A helical minibinder against a WapI family immunity protein

The surface that the binder covered was a stretch of strands and neighbouring loops, where acidic side chains lay beside exposed aromatic rings. It belonged to a WapI family immunity protein from Veillonella, possibly a single domain of it.

The target sequence: MGVVEINLLGEYDRWYEYDVYIRGGSFAGKASFSITFDEYEVLLNTLEKMYKSLCGEAIISDSDTDDFVHITMLKYGHIKIESQLGRSWKDNWVKLSFESDQGLLRSIIQQFKSFSNNNTVN

The starting design, a 91-residue minibinder: NEEEEEDAAEEAKLRRRIASAKHRLKRLLERIEANGATVERSEDPSVFQINDDGVSEATKVLVRLAFHVGRRLADTQEQLDLVLARMRAAQ

This is the structural model for those sequences.
């Protein structure tokens, strides 16, 4: 079904750099994202609250571009993923949208949590 | 009007992103040099060359990040150029 992979690229000066790979059906995209440590903590808390309460939404935003991953809780523990990856005022980028479930949300949370456990060299 | 306000807000956003990317790139390149690589800079902050022969794998990760941030800086600068051109054409 839908796939979301989040991979830490590195950290420096209280910033994380990571990439996001998303596949929806036959189409996939990959883009890089930047986030401060403070914004990361807010995002992670929002995602965990969303998972526990089964309501709400979260937006994974990039500091340098308008790229995003928007996650919305739906009825019955389903989620909607909407994303824009690799957009520039240039040629190649993708919008991907699909529905999934709280299992994917938990996976996304765990992948973000691994940033603090798998630090790269500064 | 709304179009002018939207362009001004977009310009301000892009200028903040450029400043942030320039700062982060400068810090990355300084750290890369501190770890033994050679960095050649140019007047354009998004344009540089790195010789990372003999540095650690961890430092090579920083090198990849630097090129990554540099590319985003260049893209954001192009976006600003387009917004400014649109604003000039509307006057």
């Amino acid at each position: 079904m839908g796939v979301v992979e989040i991979n830490l690229l590195g950290e420096y000066d209280r910033w994380y750099e990571y990439d996001v790979y998303i596949r929806g059906g036959s189409f996939a995209g990959k883009a890089s994202f930047s986030i401060t440590f403070d914004e990361y903590e807010v995002l992670l808390n929002t995602l965990e609250k969303m998972y526990k309460s089964l309501c709400g939404e979260a937006i994974i935003s990039d500091s340098d571009t308008d790229d995003f991953v928007h996650i919305t809780m739906l009825k019955y523990g389903h989620i909607k993923i909407e994303s824009q990856l690799g957009r520039s005022w240039k040629d190649n980028w993708v919008k991907l949208s699909f529905e999934s479930d709280q299992g994917l949300l938990r996976s996304i949370i765990q992948q973000f949590k691994s940033f603090s456990n798998n630090n790269t060299v500064n | 009007n709304e179009e002018e306000e939207e362009d001004a807000a977009e310009e301000a956003k892009l200028r903040r992103r450029i400043a942030s990317a320039k700062h982060r790139l400068k810090r990355l390149l300084e750290r890369i040099e501190a770890n033994g690589a050679t960095v050649e800079r140019s007047e354009d902050p998004s344009v540089f060359q790195i010789n990372d022969d003999g540095v650690s794998e961890a430092t090579k990760v920083l090198v990849r990040l630097a090129f990554h941030v540099g590319r985003r800086l260049a893209d954001t600068q192009e976006q600003l150029d387009l917004v400014l051109a649109r604003m000039r054409a509307a006057q």

All structures and outcomes here were computed, with each effect resting on a prediction of the interface and none on a measurement.

At the start, the binder's first helix presented Lys13, Arg17, Arg24 and Arg27 to the target's Asp66, Glu17, Asp64 and Asp13. Its second helix laid Leu65 across the strands and brought Arg72 to the target's Glu17, Asp62 and Asp64. This design was the first lead, and each variant was made from, and compared with, the current lead.

The first variant combined S20A and L82A and was predicted to weaken binding greatly. Ser20, in the first helix, had only grazed the target's Trp15, and Leu82, in the second, had no consistent partner. The variant could not be placed reliably on the target, a result those sparse contacts did not explain.

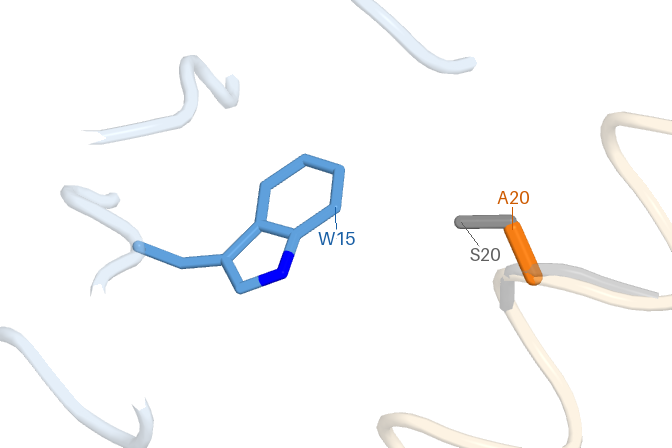
S20A laid onto the earlier pose near the target's Trp15, with the old side chain gray, the new one orange and target residues blue. Only one of the repeated predictions is pictured each time, with dashes for its possible hydrogen bonds; the description keeps to bonds found in a majority of the models.

A21Q and H23Y, both in the first helix, were together predicted to strengthen binding greatly. Neither original residue had a steady contact. Gln21 now rested against the target's Asp64 and Tyr23 brushed Asp13, although the binder's Ala58 and His68 lost contacts. Longer reach may have helped, but the credit could not be divided. Both substitutions entered the current lead.

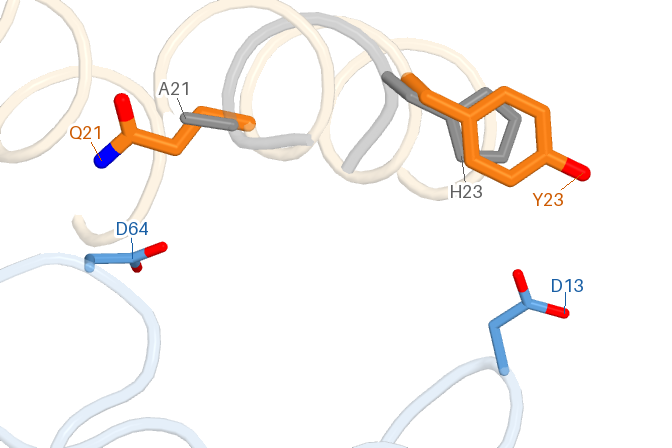
A21Q and H23Y beside the target's Asp13 and Asp64.

R17S was predicted to be highly damaging. Arg17 had lain along the target's Asp64 and Thr65, hydrogen-bonding to the Thr65 backbone and forming a salt bridge with Asp66. Serine reached only Asp64, with a hydrogen bond to its backbone. This acidic loop apparently wanted a long, positive side chain.

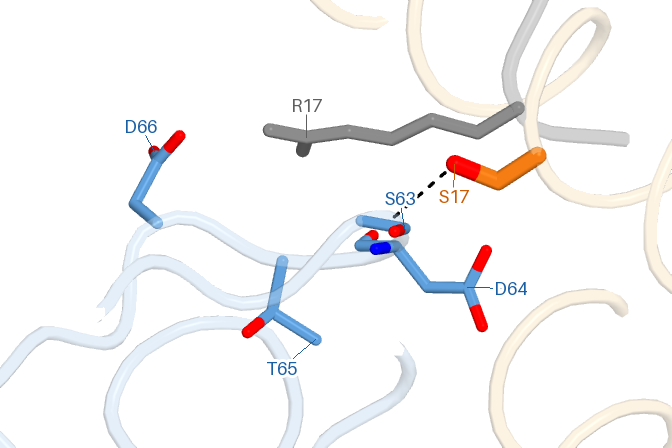
R17S with the target loop from Ser63 to Asp66.

For E6A, early in the first helix, the prediction was beneficial. Neither side chain contacted the target steadily, but the binder's Asp75 and Glu78 gained contacts with the target's Trp89. Removing a negative charge facing an acidic partner, or favoring the helix with alanine, may have contributed indirectly. Ala6 was carried forward.

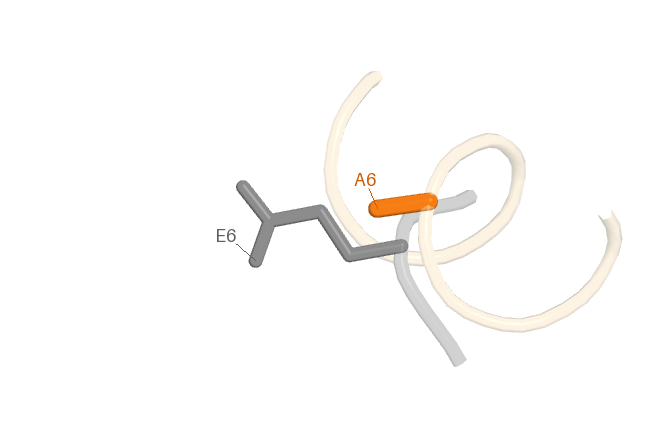
E6A, with no target residue close enough to be drawn.

E78Q, in the second helix, was predicted to be neutral. Both residues leaned on the target's Trp89, suggesting that this contact did not need the charge. The binder's Val69 also settled against the target's Tyr12, but the current lead kept Glu78.

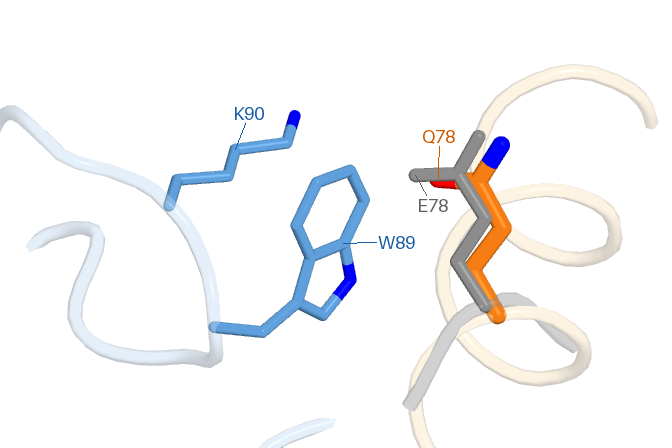
E78Q near the target's Trp89 and Lys90.

A strongly deleterious effect was predicted for Q21H. Glutamine had fitted against the target's Asp64, whereas the histidine variant found no dependable pose. A rigid ring may have been harder to accommodate there than a flexible amide.

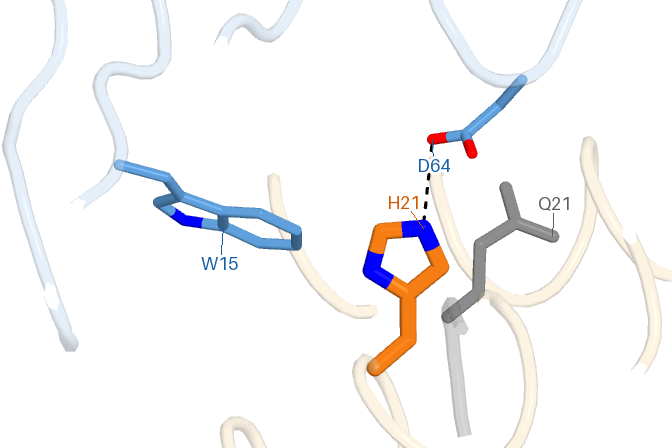
Q21H with the target's Trp15 and Asp64.

R24G was predicted to weaken binding sharply. Arg24 had formed salt bridges with the target's Glu17 and Asp64, lain against Tyr12 and Trp15, and hydrogen-bonded to Tyr12. Glycine scarcely reached Tyr12, and the binder shifted. Its Arg17 left the target's Thr65 for Tyr12, Trp15 and Glu17, and its Lys13 let go of Asp66. Arg17 thus seemed to move toward the vacancy at the expense of the loop.

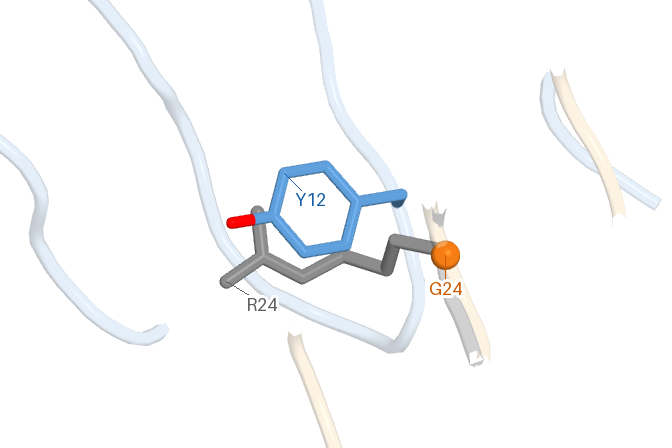
R24G near the target's Tyr12, with the old binder laid onto the new pose.

R31M, farther along the first helix, was predicted to be advantageous. Arginine had only skimmed the target's Tyr12 and Asp13, while methionine nestled against Tyr12. A flexible, nonpolar side chain probably suited the aromatic ring better than a loosely engaged charge. Met31 joined the current lead.

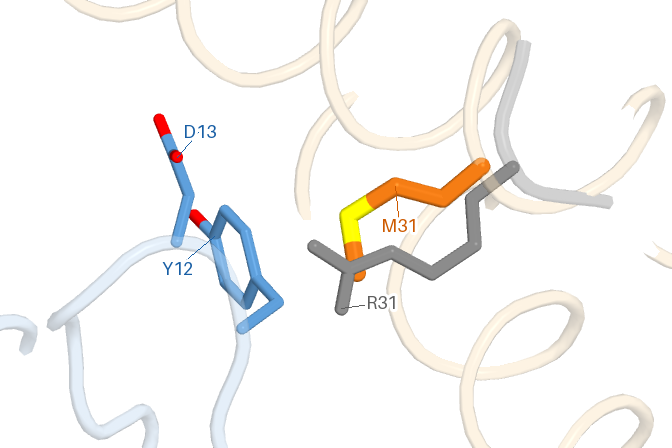
R31M beside the target's Tyr12 and Asp13.

The pair Y23Q and L28I was predicted to be tolerated, leaving binding about the same. Position 23 lost its faint contact with the target's Asp13, while isoleucine covered Tyr12 as leucine had, joined by the binder's Val69. Either hydrophobic isomer seemed adequate at 28. Neither substitution was retained.

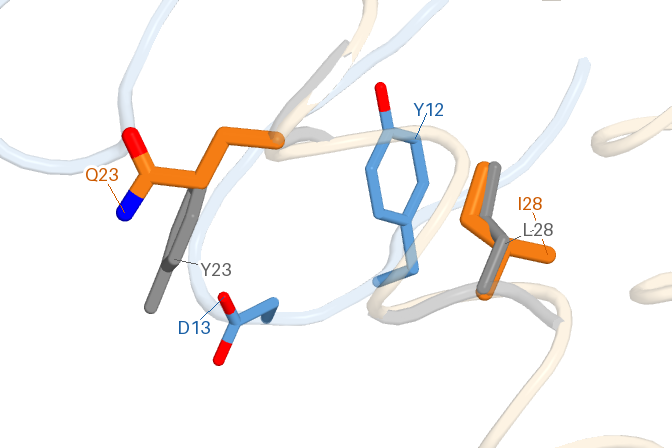
L28I and Y23Q with the target's Tyr12 and Asp13.

R17H was predicted to be severely deleterious. With arginine's hold on the target's Asp64, Thr65 and Asp66 removed, no reliable pose emerged. Histidine is shorter and mostly uncharged, so it probably shared serine's shortcomings at this loop.

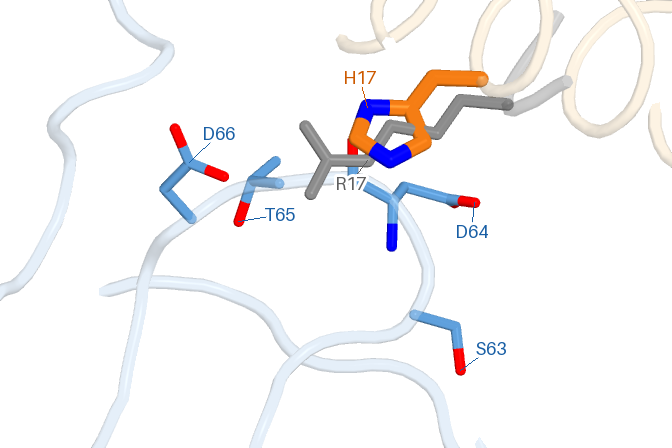
R17H with target residues Ser63 to Asp66.

Together, Y23A and L65I were predicted to weaken binding. Alanine gave up the light contact with the target's Asp13. In the second helix, isoleucine still met the target's Gly10 and Glu17 but exchanged Leu9 for Tyr12, and the binder's His68 lost Glu17. Earlier branching of the side chain may have spoiled the fit on the strands, though neither substitution was tested alone.

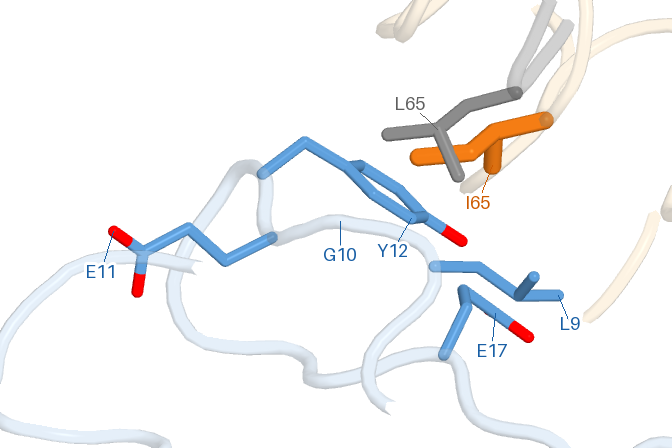
L65I against the target's Leu9, Gly10, Glu11, Tyr12 and Glu17.

The prediction for Q21N was very damaging. Asparagine kept the amide but, being one carbon shorter, hardly reached the target's Asp64. The binder's Arg72 also lost its salt bridge to the target's Glu17 and its hydrogen bond to Ser34. Glutamine's length may therefore have helped to seat the neighbouring helix.

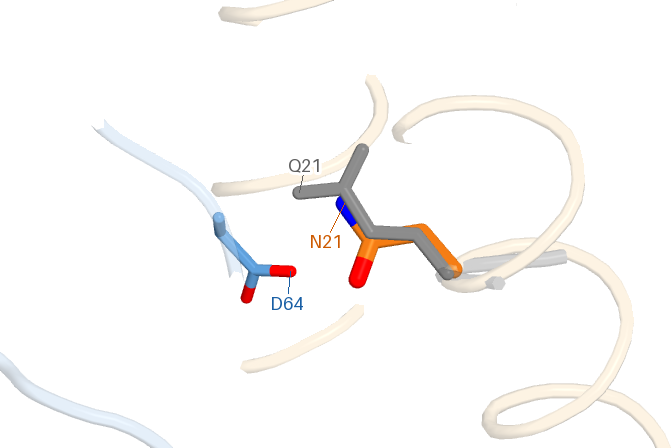
Q21N beside the target's Asp64.

R24A was predicted to weaken binding drastically. By then Arg24 also hydrogen-bonded to the target's Ser34, in addition to its aromatic and acidic partners, and the alanine variant had no trustworthy pose. Since alanine suits a helix, the shared result with glycine pointed to the missing arginine more than to backbone flexibility.

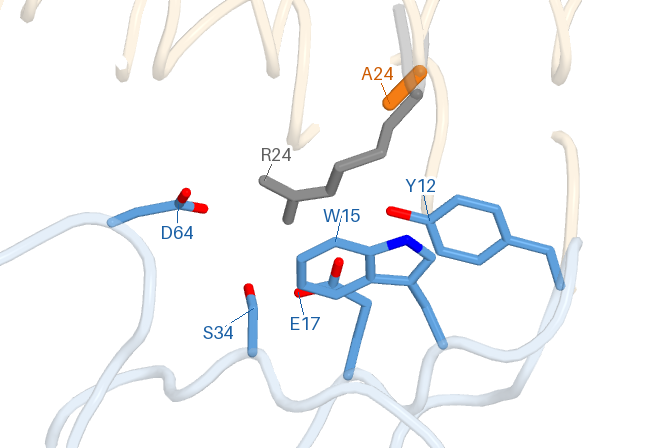
R24A laid onto the earlier pose among the target's Tyr12, Trp15, Glu17, Ser34 and Asp64.

R27F with H68D was predicted to be strongly deleterious. Phenylalanine spread over the target's Tyr12, Asp13 and Trp15 but forfeited arginine's salt bridge with Asp13. In the second helix, aspartate abandoned histidine's contacts with the target's Leu9 and Glu17, only grazing Ser32 and Trp89. Binder residues 17, 21 and 23 gained hydrogen bonds, but Arg24 lost the target's Tyr12 and Ser34. Crowding by the ring or a more negative charge could each have been responsible.

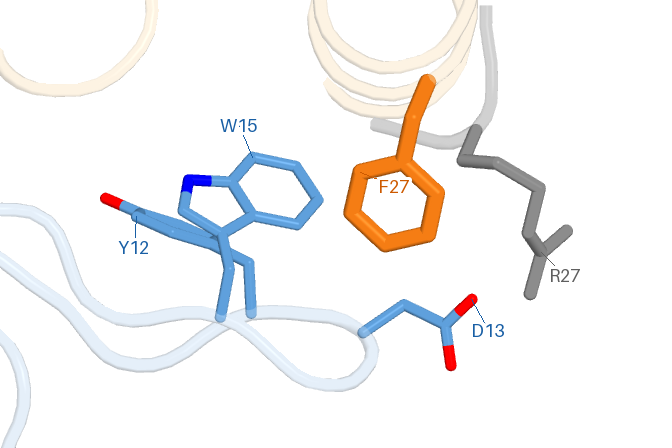
R27F with the target's Tyr12, Asp13 and Trp15.

A large loss of binding was predicted for D75P. Asp75 had rested on the target's Trp89, and the proline variant could not be positioned with any certainty. Proline lacks the backbone hydrogen that a helix needs, so it may have distorted the second helix.

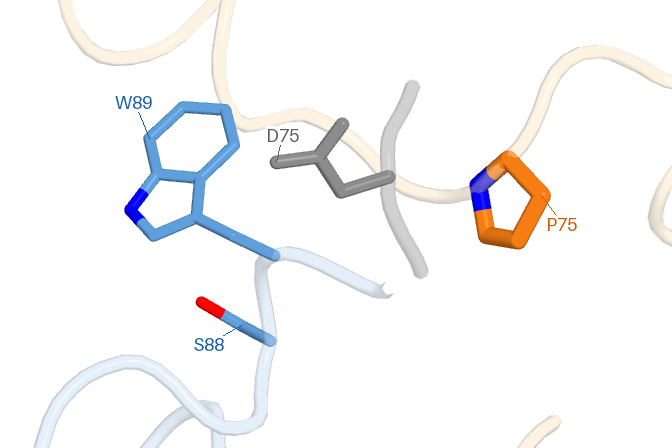
D75P laid onto the earlier pose near the target's Ser88 and Trp89.

Q21E and R27K, made together, were predicted to be highly damaging. Gln21 had contacted the target's Asp64 and Arg27 had paired with Asp13, but the variant yielded no credible pose. Lysine preserved its position's charge, whereas glutamate put an acid beside an acid. Repulsion was thus a plausible cause, though it was not isolated.

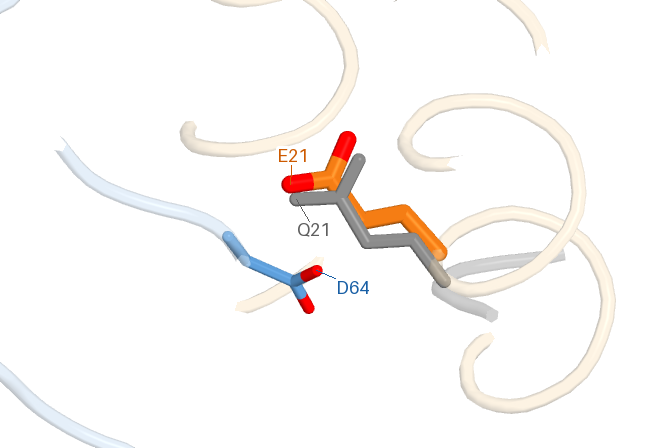
Q21E next to the target's Asp64.

V69H, in the second helix, was predicted to weaken binding substantially. Valine had sat just within reach of the target's Tyr12 and Glu17, and histidine hydrogen-bonded to both and pressed on Tyr12. However, the binder's Arg24 lost its hydrogen bonds to the target's Tyr12 and Ser34, and Arg27 no longer lay against Asp13. The new contacts apparently displaced more valuable ones.

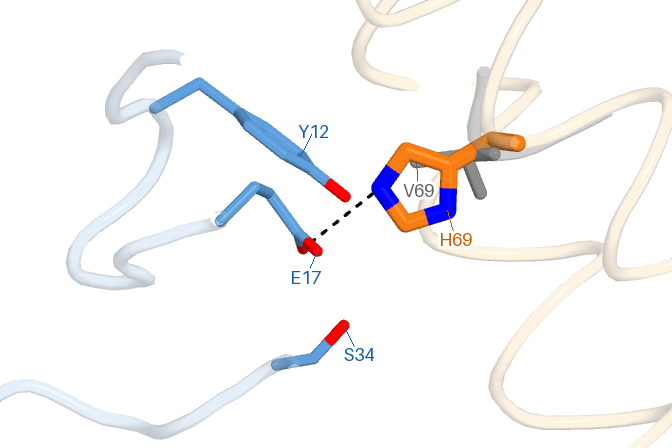
V69H among the target's Tyr12, Glu17 and Ser34.

L82G was predicted to be neutral and was not kept. Neither residue had a lasting target contact. This tolerance hinted that S20A had caused the loss in the first variant, although the background and the replacement at 82 both differed.

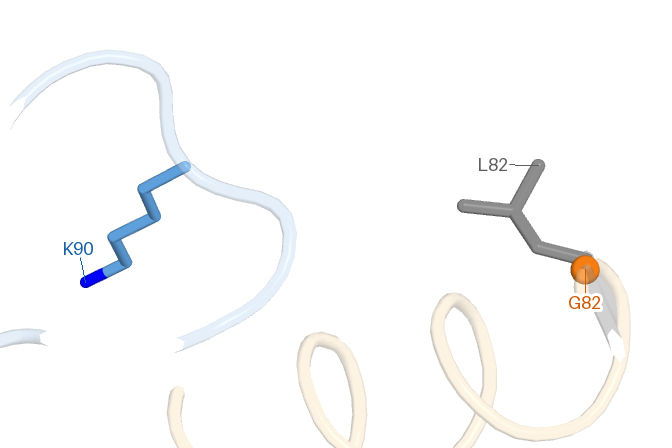
L82G near the target's Lys90.

The best design overall carried E6A, A21Q, H23Y and R31M. Its interface was modelled with confidence, and it was predicted to bind far more strongly than the starting design.

Its sequence: NEEEEADAAEEAKLRRRIASQKYRLKRLLEMIEANGATVERSEDPSVFQINDDGVSEATKVLVRLAFHVGRRLADTQEQLDLVLARMRAAQ

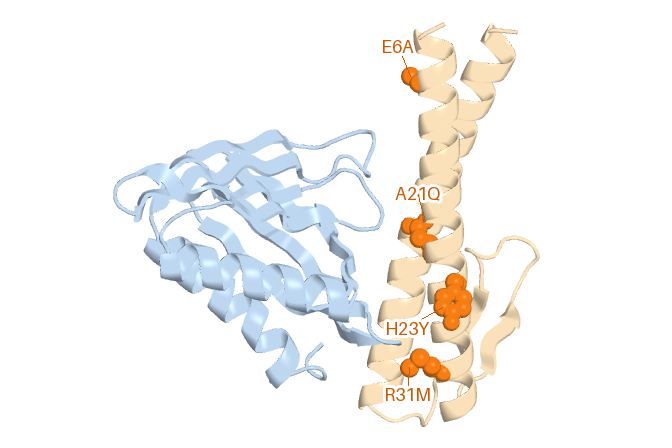
The final complex, with the target pale blue, the binder pale orange and side chains that differ from the start as orange spheres.

For this target, the predictions favored long, positive side chains facing the acids: Arg17 along the loop ending at Asp66, and Arg24 linking Glu17 and Asp64 to the aromatic rings. The binder's Lys13, Arg27 and Arg72 supplied further salt bridges, though none was tested alone. Glutamine was preferred at 21, against the target's Asp64. Nonpolar side chains suited the target's Tyr12, with methionine at 31 and leucine or isoleucine at 28, while the binder's Leu65 and His68 covered the strands.

The predictions argued against shortening Arg17 or Arg24, placing histidine or asparagine at 21, enlarging Val69 to histidine, and putting proline at 75. Less certainly, they discouraged adding acids near the target's own. Above all, they favored new contacts that left the arginine network intact.